# Reading a nanobody interface, swap by swap

The target was a Roadblock/LAMTOR2 domain-containing protein from an unclassified Caldivirga, possibly a single domain of it: MSKSGLMVRLRELVDSYLRDVGGDVLGIIITNDEGLPIMYRTLIDLDVNAISALYTLAANQLKGLGLKTRLGDVEYMLVSYSGYVLYAERLYGDLTLIAVAGKDASIGIVMYVTGKYAERFNESLRSMKTG

The starting binder was a 125-residue nanobody: QVQLVESGGGLVQTGGSLRLSCAASGRTSSNTLIGWFRQAPGKEREFVSSIELSGSQAFYANSVKGRFTISRDNAKNTVYLQMNSLKAEDTAVYYCAAEDDGLYFVPFYLFYEYWGQGTQVTVSS

Predicted starting complex, target first:
């Protein structure tokens, strides 16, 4: 796949995702397992660097918990803050999709739509790694 | 259209410092991300650091965190990379690159549309 074709598809995918969540998601971040944000779009002023780094630290602790207690792998994380909701879901290649939603968001819709789009993001991200 | 010109490369001893400059000209937007990449012989270009031109965020590869600092001077439309505590593995050609899409791809060099000519940094023991 050409570079411009992949860029167009990823932009369309993010635009479609943000429309389908109906304005409930105010930022989408994809971060690697070191806490580096590798892709993001925000509709409000979010500290993308801090969200990615601190989420990764917390996720590593939860991963350790699952391993030590044999509860298994973390599949998603949902954190309700006083002002926002953070939903995170694992992607292909040790990547994580992080959605920051407004406090009044329909969490069920956010989780469902984000999960649906995670598969589409995975397809695009696999093609980036083949280079 | 964005044009990028790097300067400030050179020869330095291990533990030393250099400051690279990237002068941007042409049309930049509030969505522009300026980054530094480097390429050692026989290796792929790798991400070093990037900064939002109009936002507040800067990003670093783990290999340079704590040693390198990216900054900008918007009056001069210039981005700087301060490189301290240099190591032999920092030897590379350093490229300035720009991405002005509202969807940012921080470490992936294939998504940066505009590139400078590169400046050589050589760290000797």
């Amino acid at each position: 796949m050409s570079k411009s074709g992949l860029m167009v598809r990823l932009r369309e995918l993010v635009d479609s995702y943000l429309r389908d969540v109906g304005g409930d998601v105010l930022g989408i971040i994809i971060t690697n397992d070191e806490g580096l944000p590798i892709m993001y779009r925000t509709l409000i002023d979010l500290d993308v660097n801090a969200i990615s780094a601190l989420y990764t630290l917390a996720a590593n602790q939860l991963k350790g918990l699952g391993l030590k207690t044999r509860l298994g792998d973390v599949e998603y994380m949902l954190v309700s803050y006083s002002g926002y909701v953070l939903y995170a879901e694992r992607l292909y290649g040790d990547l994580t999709l992080i959605a920051v939603a407004g406090k009044d968001a329909s969490i069920g819709i956010v989780m469902y739509v984000t999960g649906k789009y995670a598969e589409r993001f995975n397809e695009s991200l696999r093609s980036m790694k083949t280079g | 259209q964005v044009q990028l010109v790097e300067s400030g490369g050179g020869l330095v001893q291990t533990g030393g410092s250099l400051r690279l400059s990237c002068a941007a000209s042409g049309r930049t937007s509030s969505n522009t991300l300026i980054g530094w990449f480097r390429q050692a012989p026989g290796k792929e270009r790798e991400f070093v650091s990037s900064i939002e031109l109009s936002g507040s965020q800067a990003f670093y590869a783990n290999s340079v965190k704590g040693r390198f600092t990216i900054s900008r001077d918007n009056a001069k439309n210039t981005v700087y990379l301060q490189m301290n505590s240099l190591k032999a593995e920092d030897t590379a050609v350093y490229y300035c690159a720009a991405e002005d899409d509202g969807l940012y791809f921080v470490p992936f060099y294939l998504f940066y549309e505009y590139w400078g000519q590169g400046t050589q940094v050589t760290v000797s023991s």

The target site included a helical face (Lys3, Met7, Leu10, Arg11, Val14, Asp15), a strand from Ile38 to Thr42 preceded by loop residues Leu36 and Pro37, and a loop from Asp45 to Asp47 leading into helical Val48 and Asn49. The binder's CDR3 lay along the strand and helical face, while CDR2 reached toward Asn49. Numbering runs sequentially along each chain, without an antibody scheme.

Nothing here was measured: every structure and outcome is a prediction. Each step made swaps in the running best and was compared with it.

## Step 1. Two CDR3 phenylalanines

With p.Phe105Leu and p.Phe111Leu, computed binding went down. Phe105 had rested against target Leu10 and Met39, and Phe111 against target Leu6, Met7, Leu10 and Met128. The variant could not be placed reliably. Smaller side chains may have underfilled this hydrophobic patch, though neither swap was tested alone.

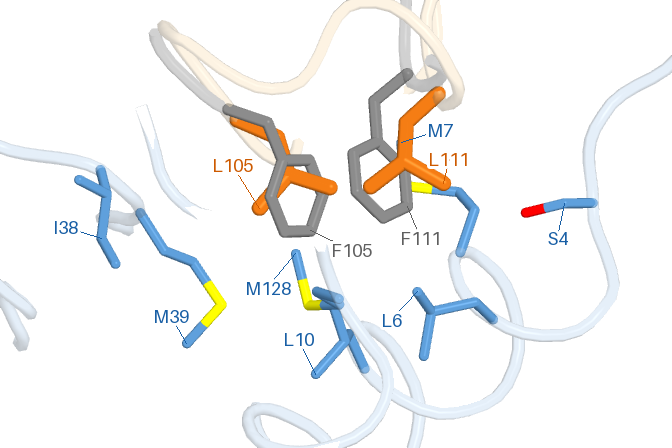
Binder swaps p.Phe105Leu and p.Phe111Leu near target Met7, Leu10 and Met39, with old side chains gray, new ones orange and target residues blue. Dashes in these pictures mark polar contacts in a single prediction; some don't hold up in repeat predictions, and the text doesn't count them.

## Step 2. A charge at position 102

The CDR3 swap p.Gly102Asp was computed to be strongly unfavorable. The glycine had only grazed target Tyr40 and Arg41. An acid beside an arginine looks attractive, but the model found no dependable binding arrangement, leaving the loss unexplained.

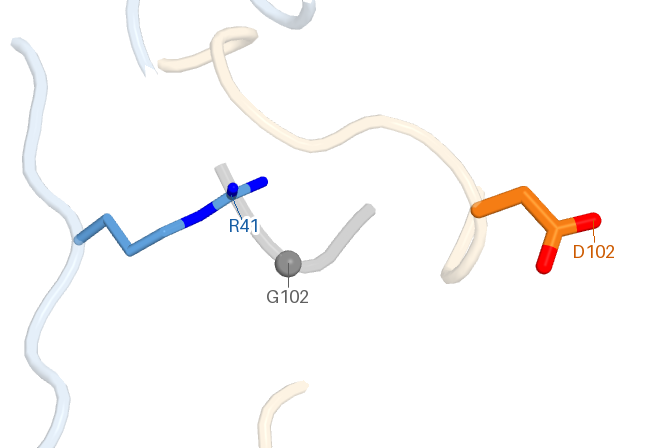
Binder p.Gly102Asp near target Arg41, overlaid on the earlier design's pose.

## Step 3. Larger aromatics

Together, p.Gln57Phe in CDR2 and p.Phe111Trp in CDR3 scored far below the running best. Gln57 had hydrogen-bonded to the backbone of target Leu46, Val48 and Asn49, which a phenylalanine side chain cannot do. Tryptophan might also have crowded the patch around target Met7 and Leu10. The complex was too uncertain to test either idea.

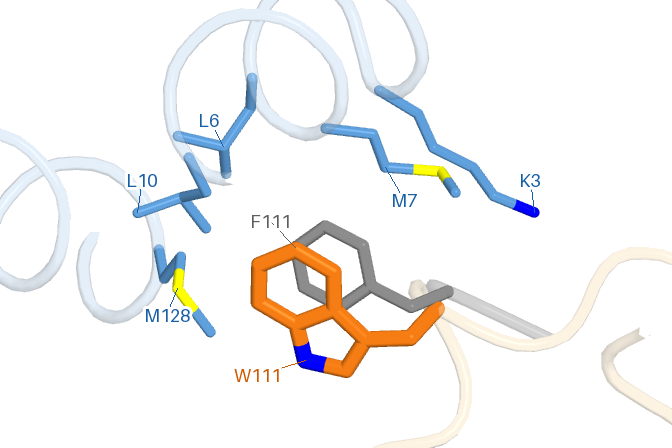
Binder p.Phe111Trp near target Leu6, Met7, Leu10 and Met128, overlaid on the earlier design's pose.

## Step 4. Position 104 on the strand

Computed binding went up sharply with p.Tyr104Lys in CDR3, which became the running best. Both residues lay against target Tyr40 and formed a backbone-to-backbone hydrogen bond with it. Elsewhere, binder Tyr112 lost its backbone bond to target Lys3. Lysine's long chain can sit well along an aromatic ring, but these contacts did not explain so large a gain.

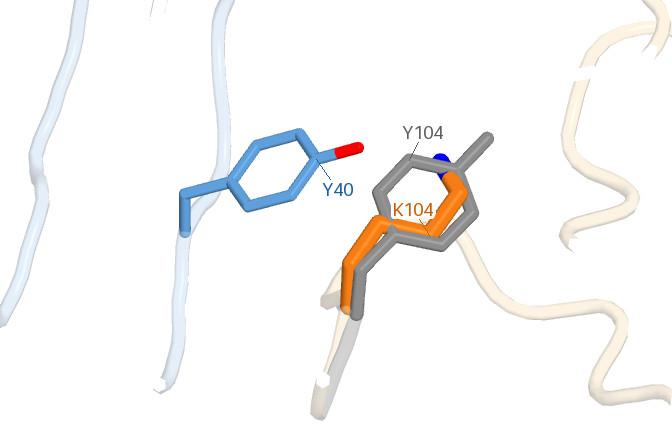
Binder p.Tyr104Lys beside target Tyr40.

## Step 5. Two shorter side chains

The pair p.Gln57Asn in CDR2 and p.Glu113Asp in CDR3 scored above the running best and was carried forward. Asn57 preserved the hydrogen bonds to the target backbone at Leu46, Val48 and Asn49, and also touched target Asp47. Glu113 had lacked a stable partner, whereas Asp113 formed a salt bridge with target Lys3. Either shortening could have positioned its polar group better.

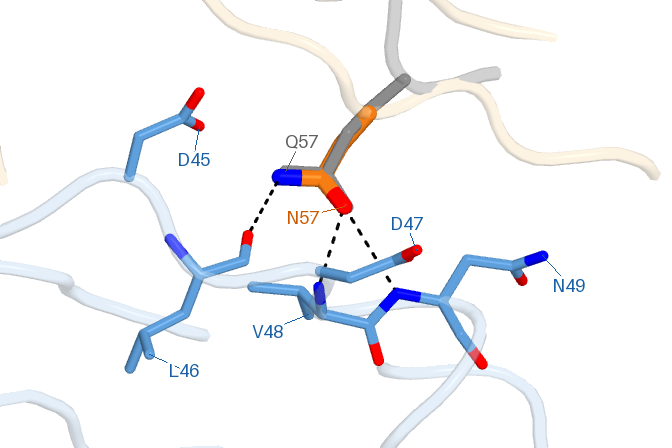
Binder p.Gln57Asn beside target residues Asp45 to Asn49.

## Step 6. The CDR3 proline

The swap p.Pro107Tyr was computed to be favorable and joined the running best. Proline had contacted target Leu36 and Ile38; tyrosine kept only Ile38. Farther away, the backbones of binder Ser56 and Ala58 gained hydrogen bonds to target Asp45 and Asn49, while binder Asn57 and Asn62 lost theirs to target Asn49 and Glu34. The benefit may have come from the binder settling differently once proline's constraint was gone.

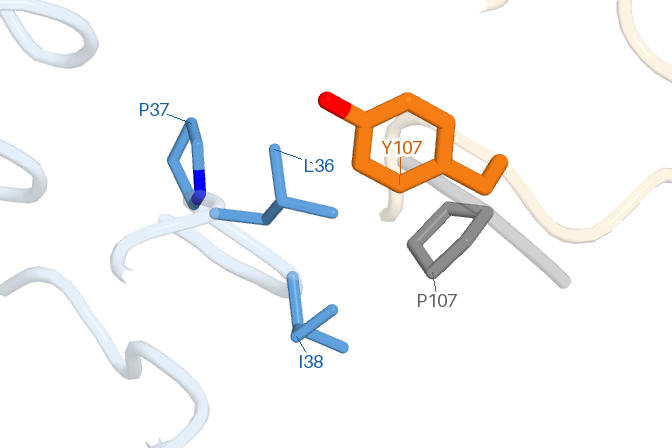
Binder p.Pro107Tyr beside target Leu36, Pro37 and Ile38.

## Step 7. Three CDR2 positions

Combining p.Glu52Arg, p.Asn57Gly and p.Phe59Ser sent computed binding far down. Glu52 had hydrogen-bonded to target Tyr40, Asn57 had held the target loop's backbone, and Phe59 had covered target Pro37, Tyr40, Val48 and Asn49. No trustworthy complex emerged. Losing these side chains plausibly outweighed any relief of repulsion between binder Glu52 and target Asp45.

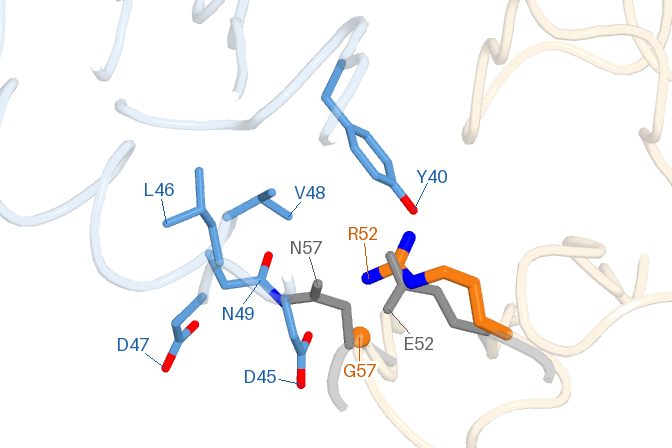
Binder p.Glu52Arg and p.Asn57Gly near target Tyr40 and Asp45 to Asn49, overlaid on the earlier design's pose.

## Step 8. Two aspartates

A variant with p.Glu52Asp in CDR2 and p.Gly102Asp in CDR3 scored below the running best. Asp52 hardly reached target Tyr40 and lost the hydrogen bond, suggesting that it was too short. Asp102 leaned on target Arg41 without forming a salt bridge. Binder Ser56 also lost its backbone bond to target Asp45.

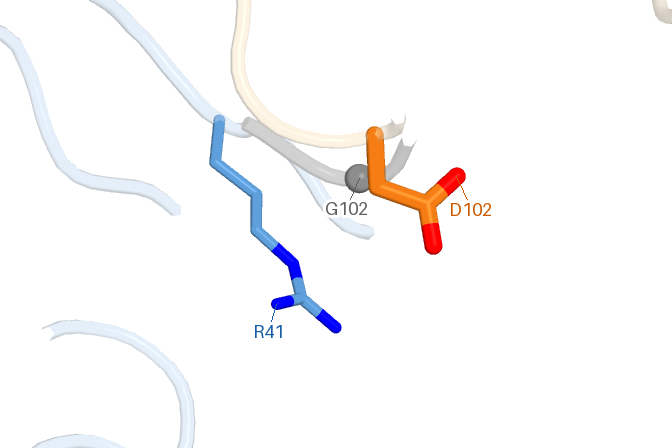
Binder p.Gly102Asp beside target Arg41.

## Step 9. Glutamate at position 102

With p.Gly102Glu, computed binding stayed about level, and the swap was not kept. Unlike glycine, glutamate formed a salt bridge with target Arg41, but it also approached the like-charged target Asp15. Binder Asp113, by now paired with target Arg11, lost that bridge. The gains and losses may have canceled.

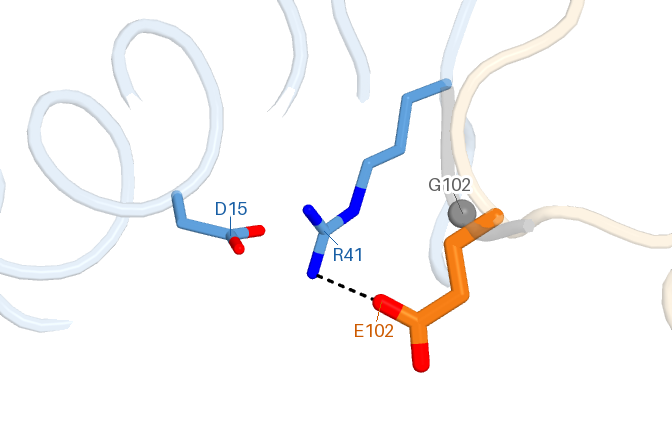
Binder p.Gly102Glu near target Asp15 and Arg41.

## Step 10. Aspartate at position 102

On its own, p.Gly102Asp scored about even with the running best and was not adopted. It too gained a bridge to target Arg41 while binder Asp113 lost its bridge to target Arg11. This neutral result pointed to p.Glu52Asp as the likelier cause of the decline in step 8. The contrast with step 2 showed how much a swap can depend on its background.

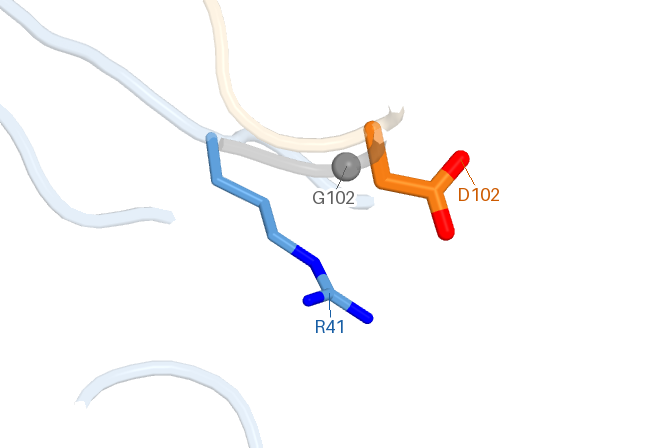
Binder p.Gly102Asp with target Arg41.

## Step 11. Three CDR3 positions

The set p.Gly102Thr, p.Lys104Thr and p.Tyr107Phe was computed to be unfavorable. Thr102 added hydrogen bonds to target Arg41, Thr104 retained lysine's contacts with target Tyr40, and Phe107 reached target Leu36 as well as Ile38. However, binder Leu103 and Asp113 both lost contact with target Arg11. That may have mattered, but no single swap could be blamed.

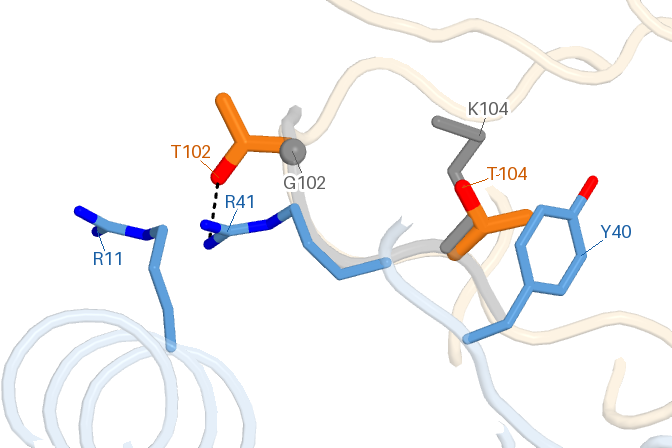
Binder p.Gly102Thr and p.Lys104Thr near target Arg11, Tyr40 and Arg41.

## Step 12. A hydroxyl at position 59

Computed binding went down with p.Phe59Tyr in CDR2. The ring kept its neighbors, target Pro37, Tyr40, Val48 and Asn49, and gained a hydrogen bond to Tyr40. Meanwhile, binder Tyr107 left target Ile38 and binder Asp113 lost target Arg11. Accommodating the hydroxyl may have shifted CDR3, costing more than the new bond returned.

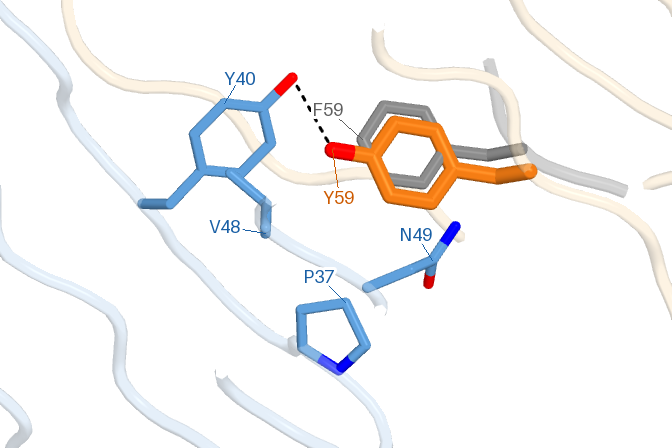
Binder p.Phe59Tyr among target Pro37, Tyr40, Val48 and Asn49.

## Step 13. The middle of CDR3

Together, p.Phe105Val, p.Val106Ile and p.Leu110Glu scored above the running best and replaced it. Val105 kept target Met39 but gave up Leu10. Ile106 retained the backbone bond with target Ile38 and extended its side-chain contact from Tyr40 to Pro37 and Ile38. Leu110 had merely brushed target Met7, whereas Glu110 formed a salt bridge with target Lys3. Binder Glu99 also gained a bridge to target Arg11. Fuller strand coverage and better charge pairing probably helped, though the contributions could not be separated.

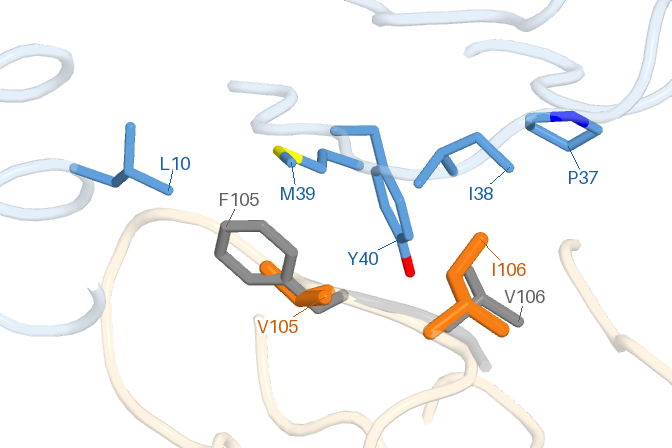
Binder p.Phe105Val and p.Val106Ile near target Leu10 and Pro37 to Tyr40.

## Step 14. Bulk in CDR2

The combination p.Glu52Phe, p.Gly55His and p.Ala58Lys was computed to be highly unfavorable. Phe52 still touched target Tyr40 but could not supply glutamate's hydrogen bond. His55 found no lasting partner where glycine had skimmed target Asp45, and Lys58 simply kept the backbone bond to target Asn49. Binder Ser56 and Asn57 lost bonds to target Asp45 and Val48, suggesting a loosened CDR2.

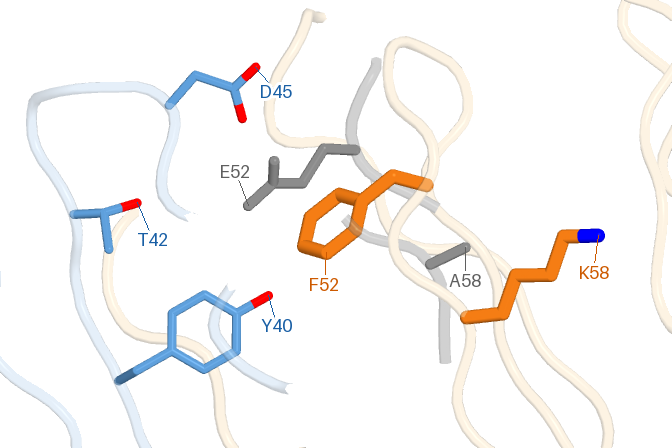
Binder p.Glu52Phe and p.Ala58Lys with target Tyr40, Thr42 and Asp45.

## Step 15. Charges and a proline in CDR3

Computed binding was essentially unchanged by p.Gly102Asp, p.Tyr107Arg and p.Tyr109Pro, so the running best stood. Asp102 bridged to target Arg41. Arg107 stayed against target Leu36 and traded contact with Ile38 for a hydrogen bond to the Pro37 backbone. Position 109 had no steady target contact before or after. Binder Glu99 lost its bridge to target Arg11, perhaps offsetting the new one.

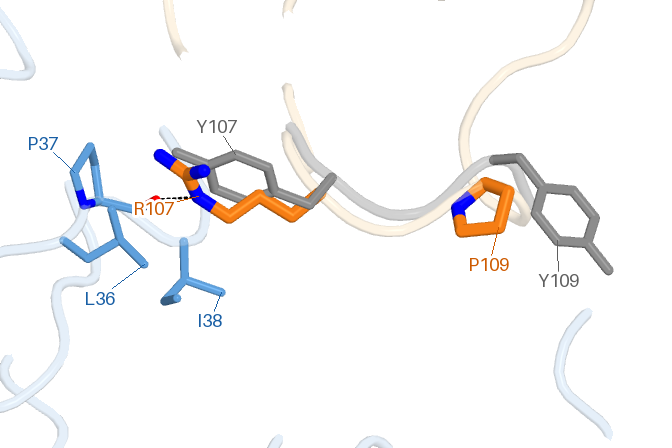
Binder p.Tyr107Arg and p.Tyr109Pro with target Leu36, Pro37 and Ile38.

## Step 16. An acid at position 57

The CDR2 swap p.Asn57Asp scored below the running best. Aspartate gained hydrogen bonds to target Asn49, but lost the bond to the target Leu46 backbone and sat near target Asp47. Binder Glu99 also lost its bridge to target Arg11. A neutral amide probably suited this acidic loop better, since it can donate hydrogen bonds and avoids repulsion.

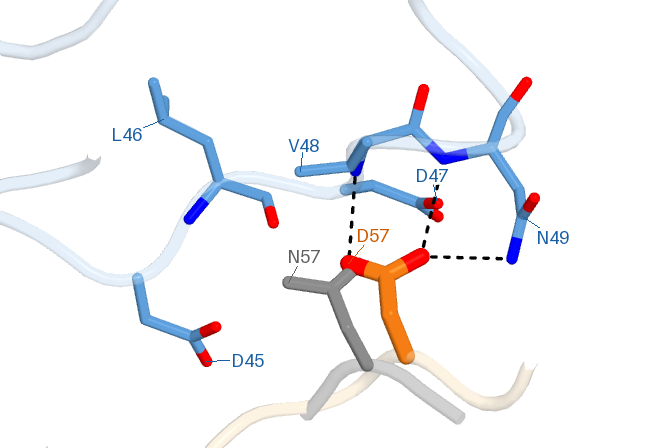
Binder p.Asn57Asp beside target residues Asp45 to Asn49.

## Step 17. Positions 55, 56 and 104

With p.Gly55Asn and p.Ser56Gly in CDR2 and p.Lys104Tyr in CDR3, computed binding went down steeply. Asn55 gained a hydrogen bond to target Asp45, but Gly56 lost serine's bonds to it, and binder Asn57 let go of target Val48. Tyr104 made the same contacts with target Tyr40 as lysine had. Reversing step 4 plausibly contributed, although the CDR2 swaps may have too.

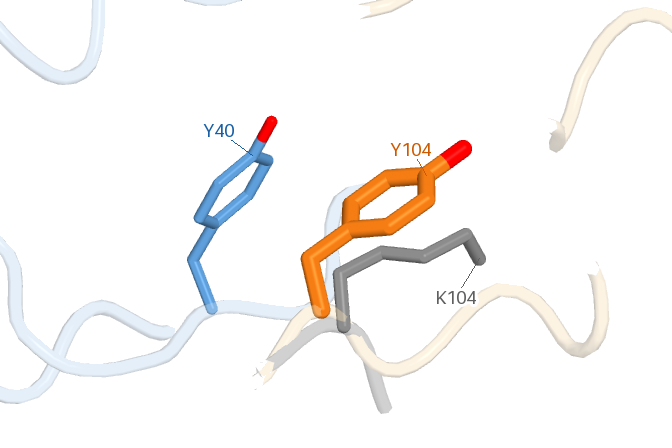
Binder p.Lys104Tyr beside target Tyr40.

## The resulting design

The overall best came from step 13 and had this sequence: QVQLVESGGGLVQTGGSLRLSCAASGRTSSNTLIGWFRQAPGKEREFVSSIELSGSNAFYANSVKGRFTISRDNAKNTVYLQMNSLKAEDTAVYYCAAEDDGLKVIYFYEFYDYWGQGTQVTVSS

It carried p.Gln57Asn, p.Tyr104Lys, p.Phe105Val, p.Val106Ile, p.Pro107Tyr, p.Leu110Glu and p.Glu113Asp. It scored far above the start, with a confidently predicted interface.

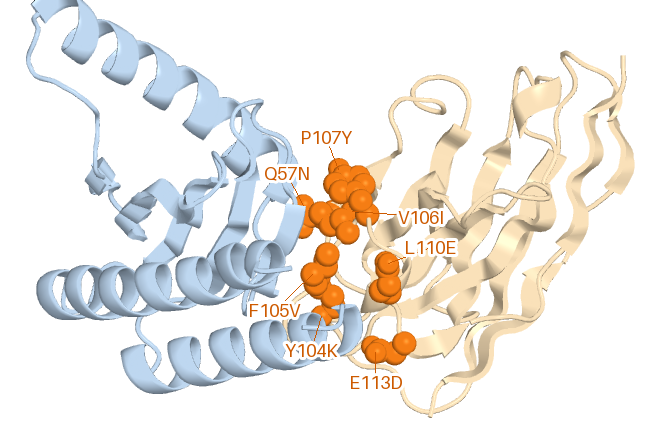
The final complex, with the target pale blue, the binder pale orange and side chains that differ from the start as orange spheres.

## What this target wants

The predictions favored a CDR3 whose backbone paired with target Tyr40 and Ile38 through binder positions 104 and 106. Lysine at 104 gave the clearest single gain, and tyrosine surpassed proline at 107. Binder Leu103, Val105, Ile106 and Phe111 covered the hydrophobic strand and helical face, while Glu99, Glu110 and Asp113 paired with target Arg11 and Lys3. Several of these residues were never tested individually.

In CDR2, the predictions favored a glutamate at 52 long enough to reach target Tyr40, a neutral asparagine at 57 and phenylalanine at 59, with Ser56 holding target Asp45. They argued against an acid at 57, a ring hydroxyl at 59 and broad changes to this loop. Acids at 102 brought no predicted gain, as each new bridge to target Arg41 came with the loss of one to target Arg11.